The target is RidA, an enamine deaminase from the Erwiniaceae, and the starting design is a minibinder of 69 residues.

Target sequence: MNDDIQTINRHDVANVGHYSHCCAAQGLIFVSGQLPATDAGDMLSGESFARQTRQVFHNLDRCLQQAGVSAERLVMVRVYLSDIHHWDEFNRLYAAWLPHNKPARAVIAVSRLHHGVAIEIEAIAAAGSR

Starting binder sequence: MTLRERFKAGLQRATLEELEAAADAWVEMEDGEPLRVTVGGERFAVEALEYVPLLMRRLFAKRREEAAR

The site on the target is mostly helical. It comprises a largely polar stretch from A50 to Q65, the pair A71 and E72, and a more hydrophobic patch around L93, A96 and W97, bordered by loop residues S48, S70 and L98 to H100. Each mutant is made from the best design so far, the incumbent, and compared with it. All structures, and all gains, losses and neutral effects, are computational estimates and not measurements.

## Mutant 1: W26L

W26, in binder helix 2, rests against target R54, F57, A96 and W97 and makes a backbone hydrogen bond to R54. In the W26L mutant, predicted recognition of the target is far poorer. The binder cannot be placed reliably, which suggests that leucine is too small to replace the broad indole ring.

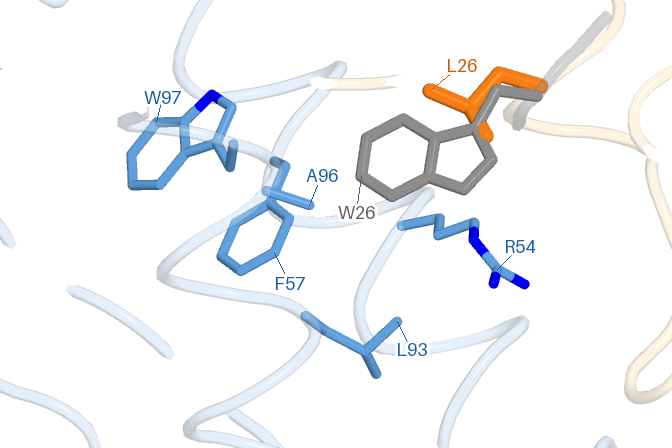
W26L, with the old side chain in gray, the new one in orange and target R54, F57, L93, A96 and W97 in blue. The close-ups each come from a single predicted structure, whose polar contacts are dashed; a bond that most other predictions lack is treated as absent in the text.

## Mutant 2: D24Q

D24, also in helix 2, only grazes target H58. With D24Q included, the binder is predicted to outbind the incumbent, and the replacement is carried forward. Q24 forms a hydrogen bond to H58, probably helped by its greater reach, and binder L49 comes to lie against target L93.

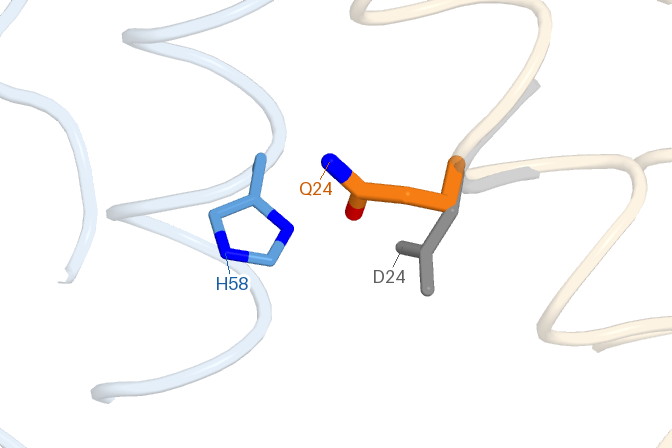
D24Q beside target H58.

## Mutant 3: R63L

In the new incumbent, R63 of binder helix 3 makes only marginal contact with target D61 and Q65. Given R63L, binding is expected to be greatly diminished. No dependable pose emerges, but a short hydrophobic side chain plausibly suits these polar neighbours less well than arginine.

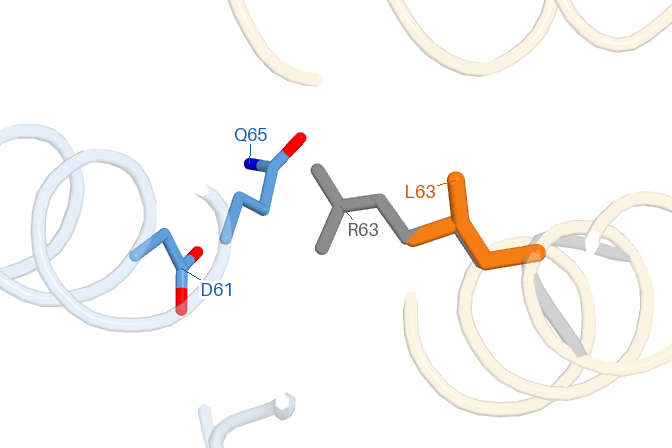
R63L, overlaid on the earlier design's pose, with target D61 and Q65.

## Mutant 4: D31A

D31, in the binder loop after helix 2, forms a hydrogen bond to target S48 and a salt bridge with target R54. After D31A, predicted binding persists essentially unchanged, and the incumbent stays. A31 has no stable partner, while binder F60 gains contact with target L98. The aspartate's bonds seem dispensable, perhaps because water competes for the same groups.

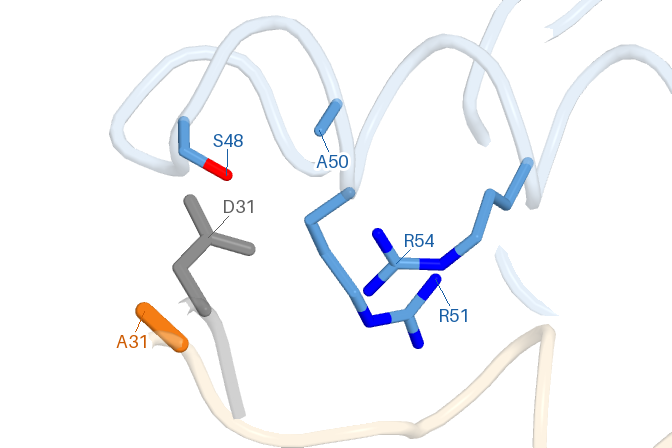
D31A with target S48, A50, R51 and R54.

## Mutant 5: V52W

V52, in helix 3, sits against target A96. The prediction for V52W is a severe impairment. W52 still meets A96, but binder W26 and M56 lose contact with target W97, and binder V27 loses a backbone hydrogen bond to target R54. Binder R63 also approaches the like charge of target R62. The bulky ring appears to push the surrounding interface out of register.

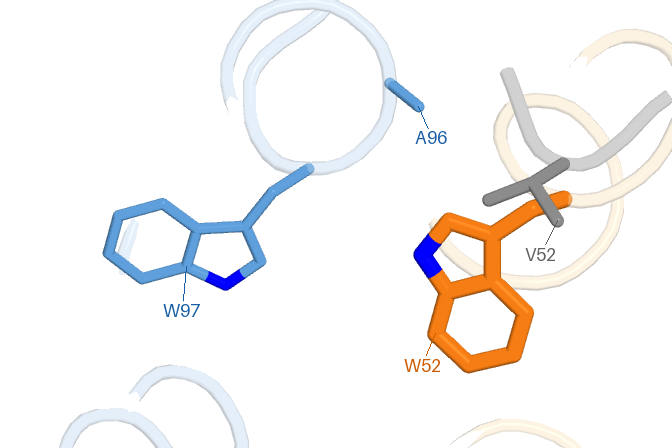
V52W beside target A96 and W97.

## Mutant 6: W26I

Binder W26 now lies against target R54, F57 and W97 and retains its backbone bond to R54. In the W26I mutant, modelled recognition is much poorer. As with leucine, the placement of the binder is uncertain. Hydrophobicity alone seems insufficient here, and the size or flatness of the ring probably matters.

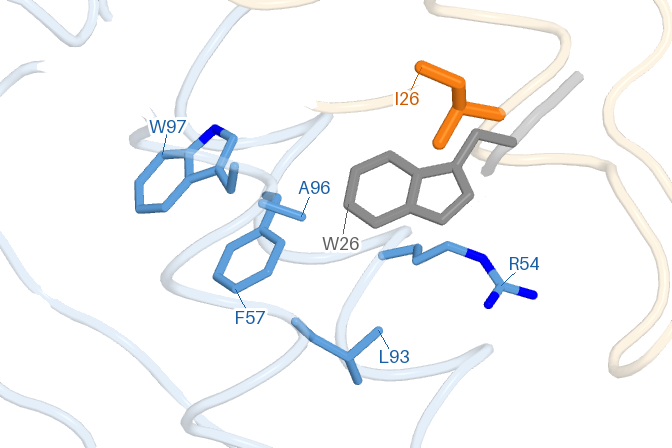
W26I among target R54, F57, L93, A96 and W97.

## Mutant 7: E28F

E28, at the end of helix 2, only brushes target R51 in the incumbent. With E28F, the binder is predicted to track the incumbent closely, and the replacement is not kept. F28 skims target R51 and Q55, apparently burying too little of its ring to make a difference.

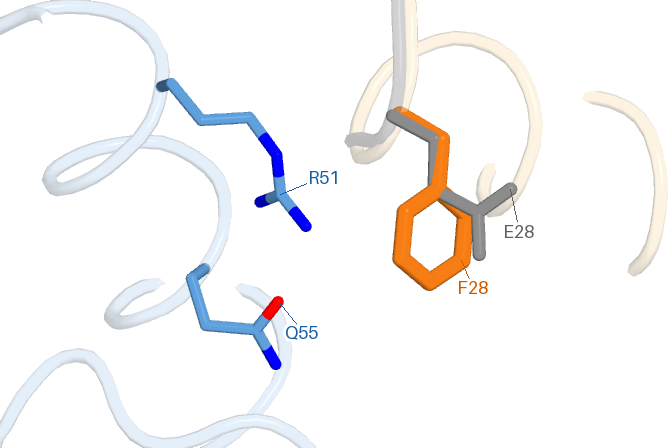
E28F near target R51 and Q55.

## Mutant 8: F60K

F60, in helix 3, leans on target A71 and E72. Given F60K, binding is expected to fall sharply. K60 keeps contact with E72 and bonds to the backbone of target W97. Elsewhere, binder V27 gains contact with target R54, while binder L49 leaves target L93. The new hydrogen bond probably cannot repay the loss of aromatic surface.

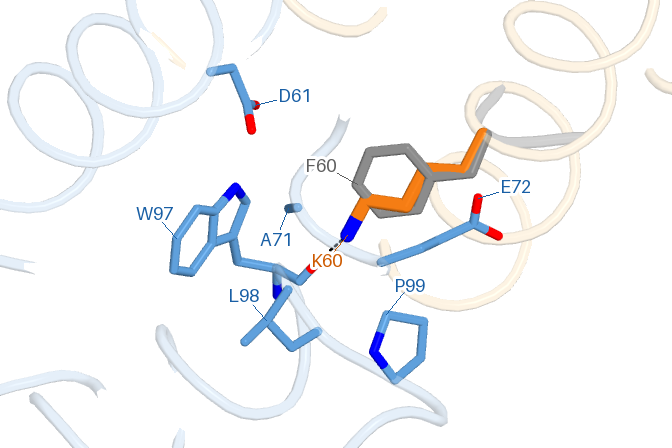
F60K with target D61, A71, E72, W97, L98 and P99.

## Mutant 9: D31P

D31P replaces the loop aspartate that bonds to target S48 and R54. Relative to the incumbent, predicted binding deteriorates greatly. P31 scarcely reaches S48, although binder V27 gains contact with R54. Since alanine gives up the same bonds without evident cost, the likelier cause is proline's restriction of the loop backbone.

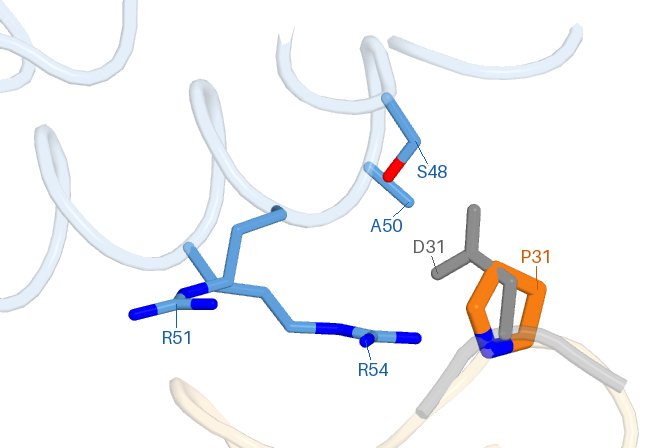
D31P with target S48, A50, R51 and R54.

## Mutant 10: E20L

E20, in helix 2, has only a glancing contact with target Q65. For E20L, the computed result is a large impairment. The mutant has no reliable pose, and so slight an original contact does not explain the loss.

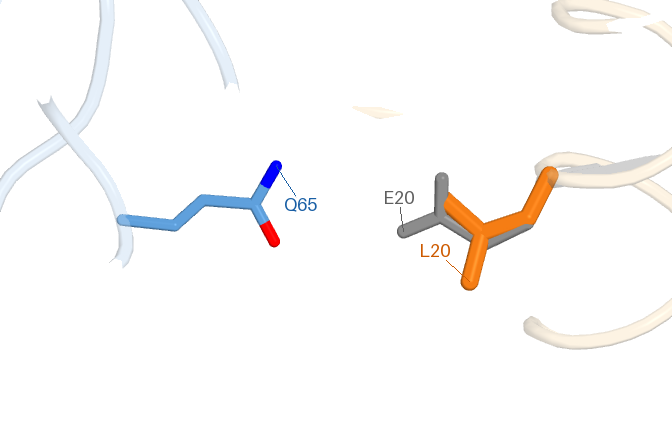
E20L, overlaid on the earlier design's pose, with target Q65.

## Mutant 11: L49K

L49, in helix 3, lies against target R92 and L93. In the L49K mutant, predicted recognition is intact but no better, so leucine stays. K49 merely grazes R92, which suggests that the leucine's packing contributes little.

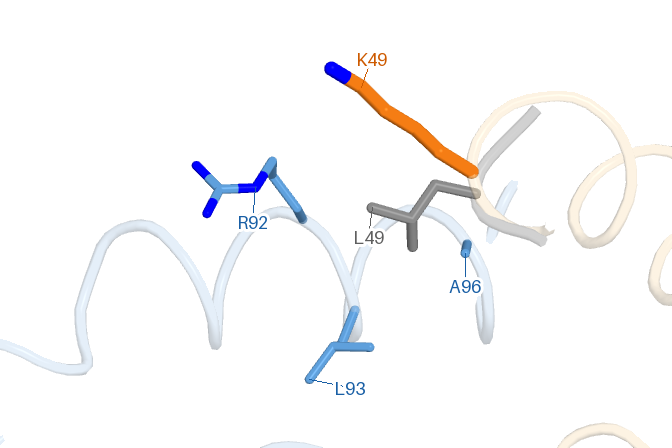
L49K near target R92, L93 and A96.

## Mutant 12: A68Q

A68, near the end of helix 3, has no persistent contact with the target. With A68Q, the binder is expected to roughly match the incumbent, which is retained. Q68 finds no lasting partner either, as befits a position outside the interface.

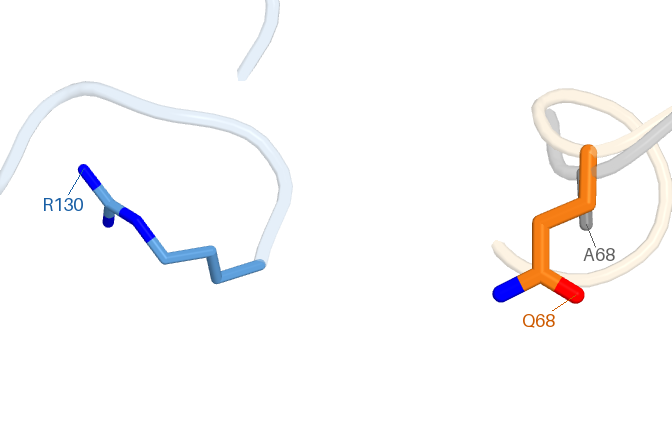
A68Q with target R130.

## Mutant 13: F60W

F60W enlarges the helix 3 ring that rests on target A71 and E72. Given this replacement, binding is expected to be greatly improved, and the mutant becomes the incumbent, with Q24 retained. W60 spreads over target S70, A71, E72 and L98 and forms a hydrogen bond to target D61. Indole offers both a wider face and an NH donor, which may explain why it outperforms phenylalanine and lysine.

Other contacts shift as well. Binder E20 forms a salt bridge with target R62, while binder R63 meets target Q65 and nears the like charge of R62. Binder M56 and R57 lose contact with target P99.

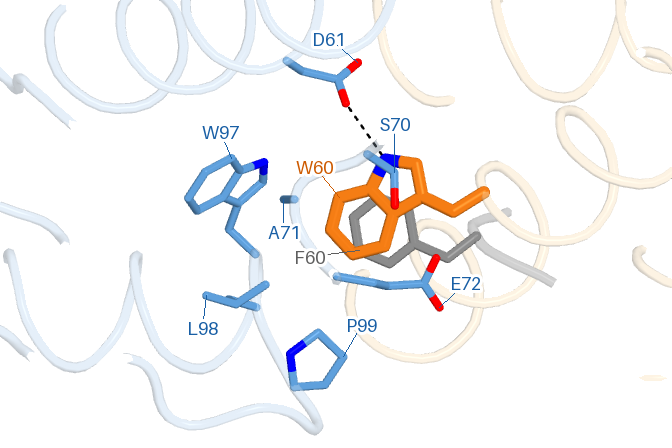
F60W among target D61, S70, A71, E72, W97, L98 and P99.

## Mutant 14: R57L

R57, in binder helix 3, lies along target H100 and forms a hydrogen bond to it. After R57L, modelled binding deteriorates severely. L57 touches target P99 and H100, but the hydrogen bond is gone. So are the links from binder E20 to target R62 and from binder W60 and R63 to target D61. The arginine may help hold the binder in an orientation that allows these polar contacts.

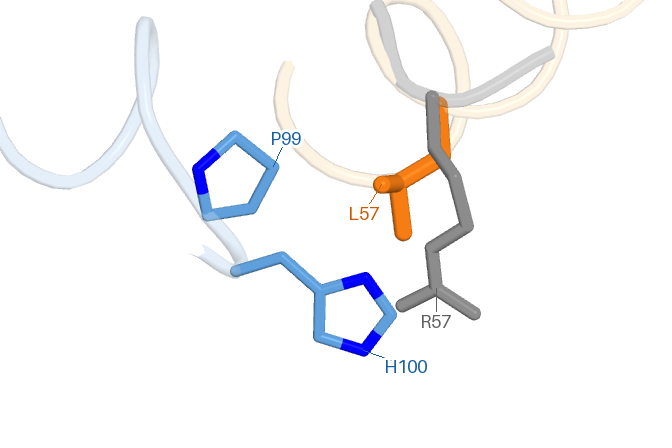
R57L beside target P99 and H100.

## Mutant 15: Q24T

In this incumbent, binder Q24 only lightly touches target H58. The prediction for Q24T is a large impairment. T24 makes no stable contact, and binder W60 loses its bond to target D61 and its packing against L98, although binder R57 regains target P99. Threonine, like the original aspartate, is shorter and less favorable in a helix than glutamine, and either property may contribute.

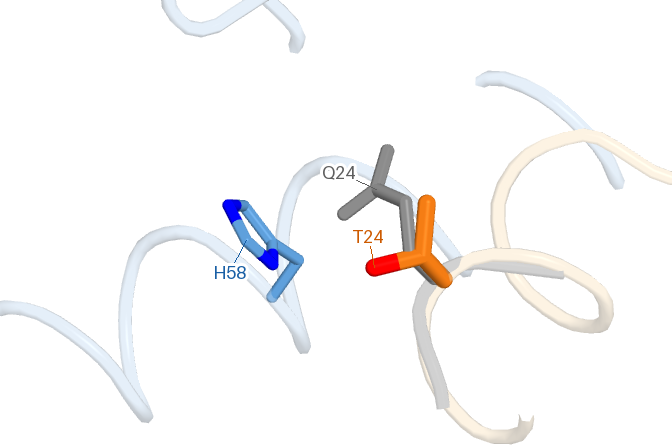
Q24T beside target H58.

## Mutant 16: P53G

P53, within helix 3, sits against target A96 and P99. In the P53G mutant, predicted recognition is better, and G53 joins Q24 and W60 in the incumbent. Its backbone forms a hydrogen bond with that of A96, while binder M56 loses contact with target W97. Removing the proline ring frees an amide NH and probably lets the two backbones approach.

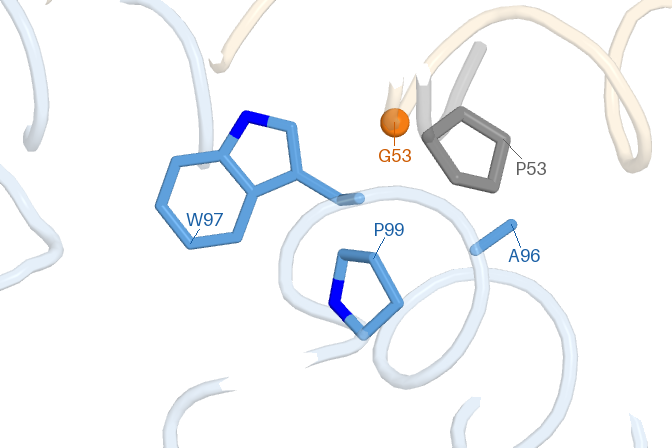
P53G with target A96, W97 and P99.

## Mutant 17: R63I

Binder R63 now forms a salt bridge with target D61 and both touches and hydrogen-bonds to target Q65, despite lying near target R62. With R63I, the binder is predicted to fall far short of the incumbent. I63 keeps only the packing against Q65, and binder W60 adds packing against D61. Together with R63L, this suggests that arginine's polar interactions outweigh any repulsion from R62.

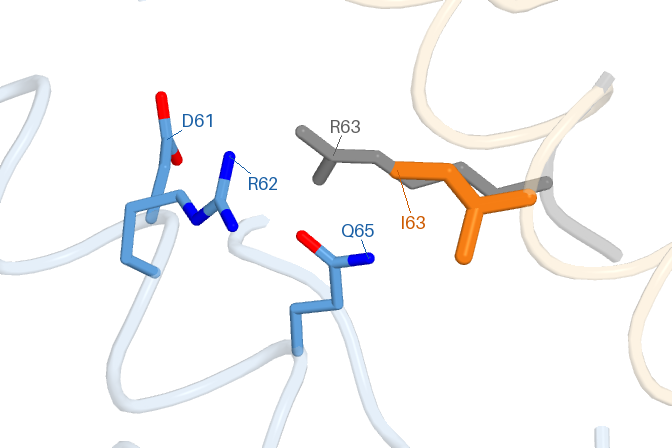
R63I near target D61, R62 and Q65.

## Mutant 18: V52Q

Binder V52 still rests on target A96. Given V52Q, binding is expected to be diminished. Q52 hardly reaches A96. With tryptophan also disfavored, a compact nonpolar side chain seems the best match for the alanine's methyl group.

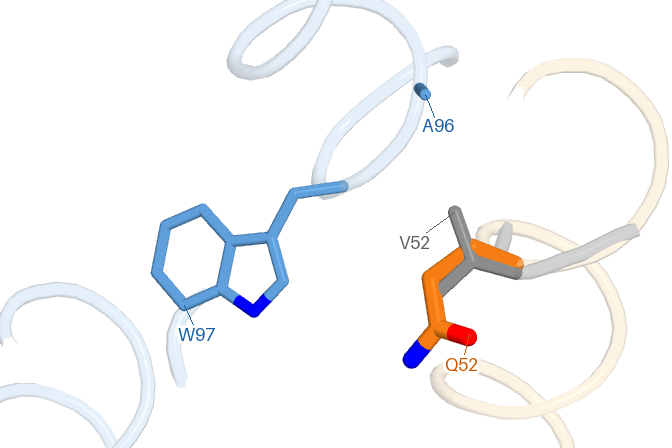
V52Q beside target A96 and W97.

## Mutant 19: L49K

L49K recurs in a background where binder L49 contacts target L93 and A96. Relative to the incumbent, computed binding stays about the same, and leucine is retained. K49 only brushes A96, again suggesting that close packing here is optional.

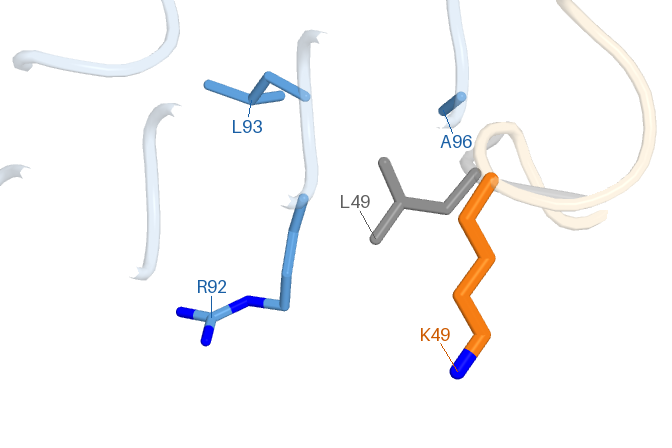
L49K with target R92, L93 and A96.

## The resulting design

The best design overall is D24Q+P53G+F60W. It is predicted to bind far better than the starting design, and its interface is modelled with confidence.

Final binder sequence: MTLRERFKAGLQRATLEELEAAAQAWVEMEDGEPLRVTVGGERFAVEALEYVGLLMRRLWAKRREEAAR

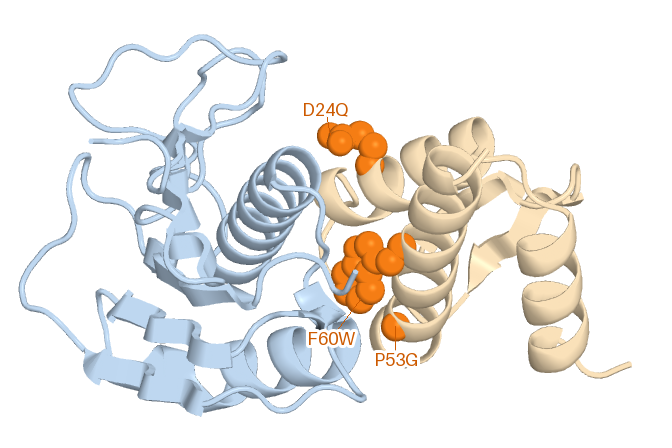
The final complex, with the target in pale blue, the binder in pale orange and the side chains that differ from the start as orange spheres.

The predictions favor a binder with two tryptophan anchors: W26 against target R54, F57 and W97, and W60 across target S70 to E72, W97 and L98, with a hydrogen bond to D61. Opposite target A96 they favor small residues, valine at 52 and glycine at 53. Long polar side chains suit the other key positions, with glutamine at 24 near target H58, arginine at 57 on target H100, and arginine at 63 on target D61 and Q65. The backbone bonds of binder V27 and M29 to target R54 and the salt bridge from binder R64 to target E72 also belong to the interface, although no mutant tests those positions.

The predictions disfavor trading the anchors for nonaromatic side chains, placing bulk or polarity at 52, putting proline at 31 or threonine at 24, and replacing binder E20, R57 or R63 with aliphatic residues. Positions 28, 49 and 68 tolerate the replacements tried, as position 31 tolerates alanine, but none of these brings a predicted gain.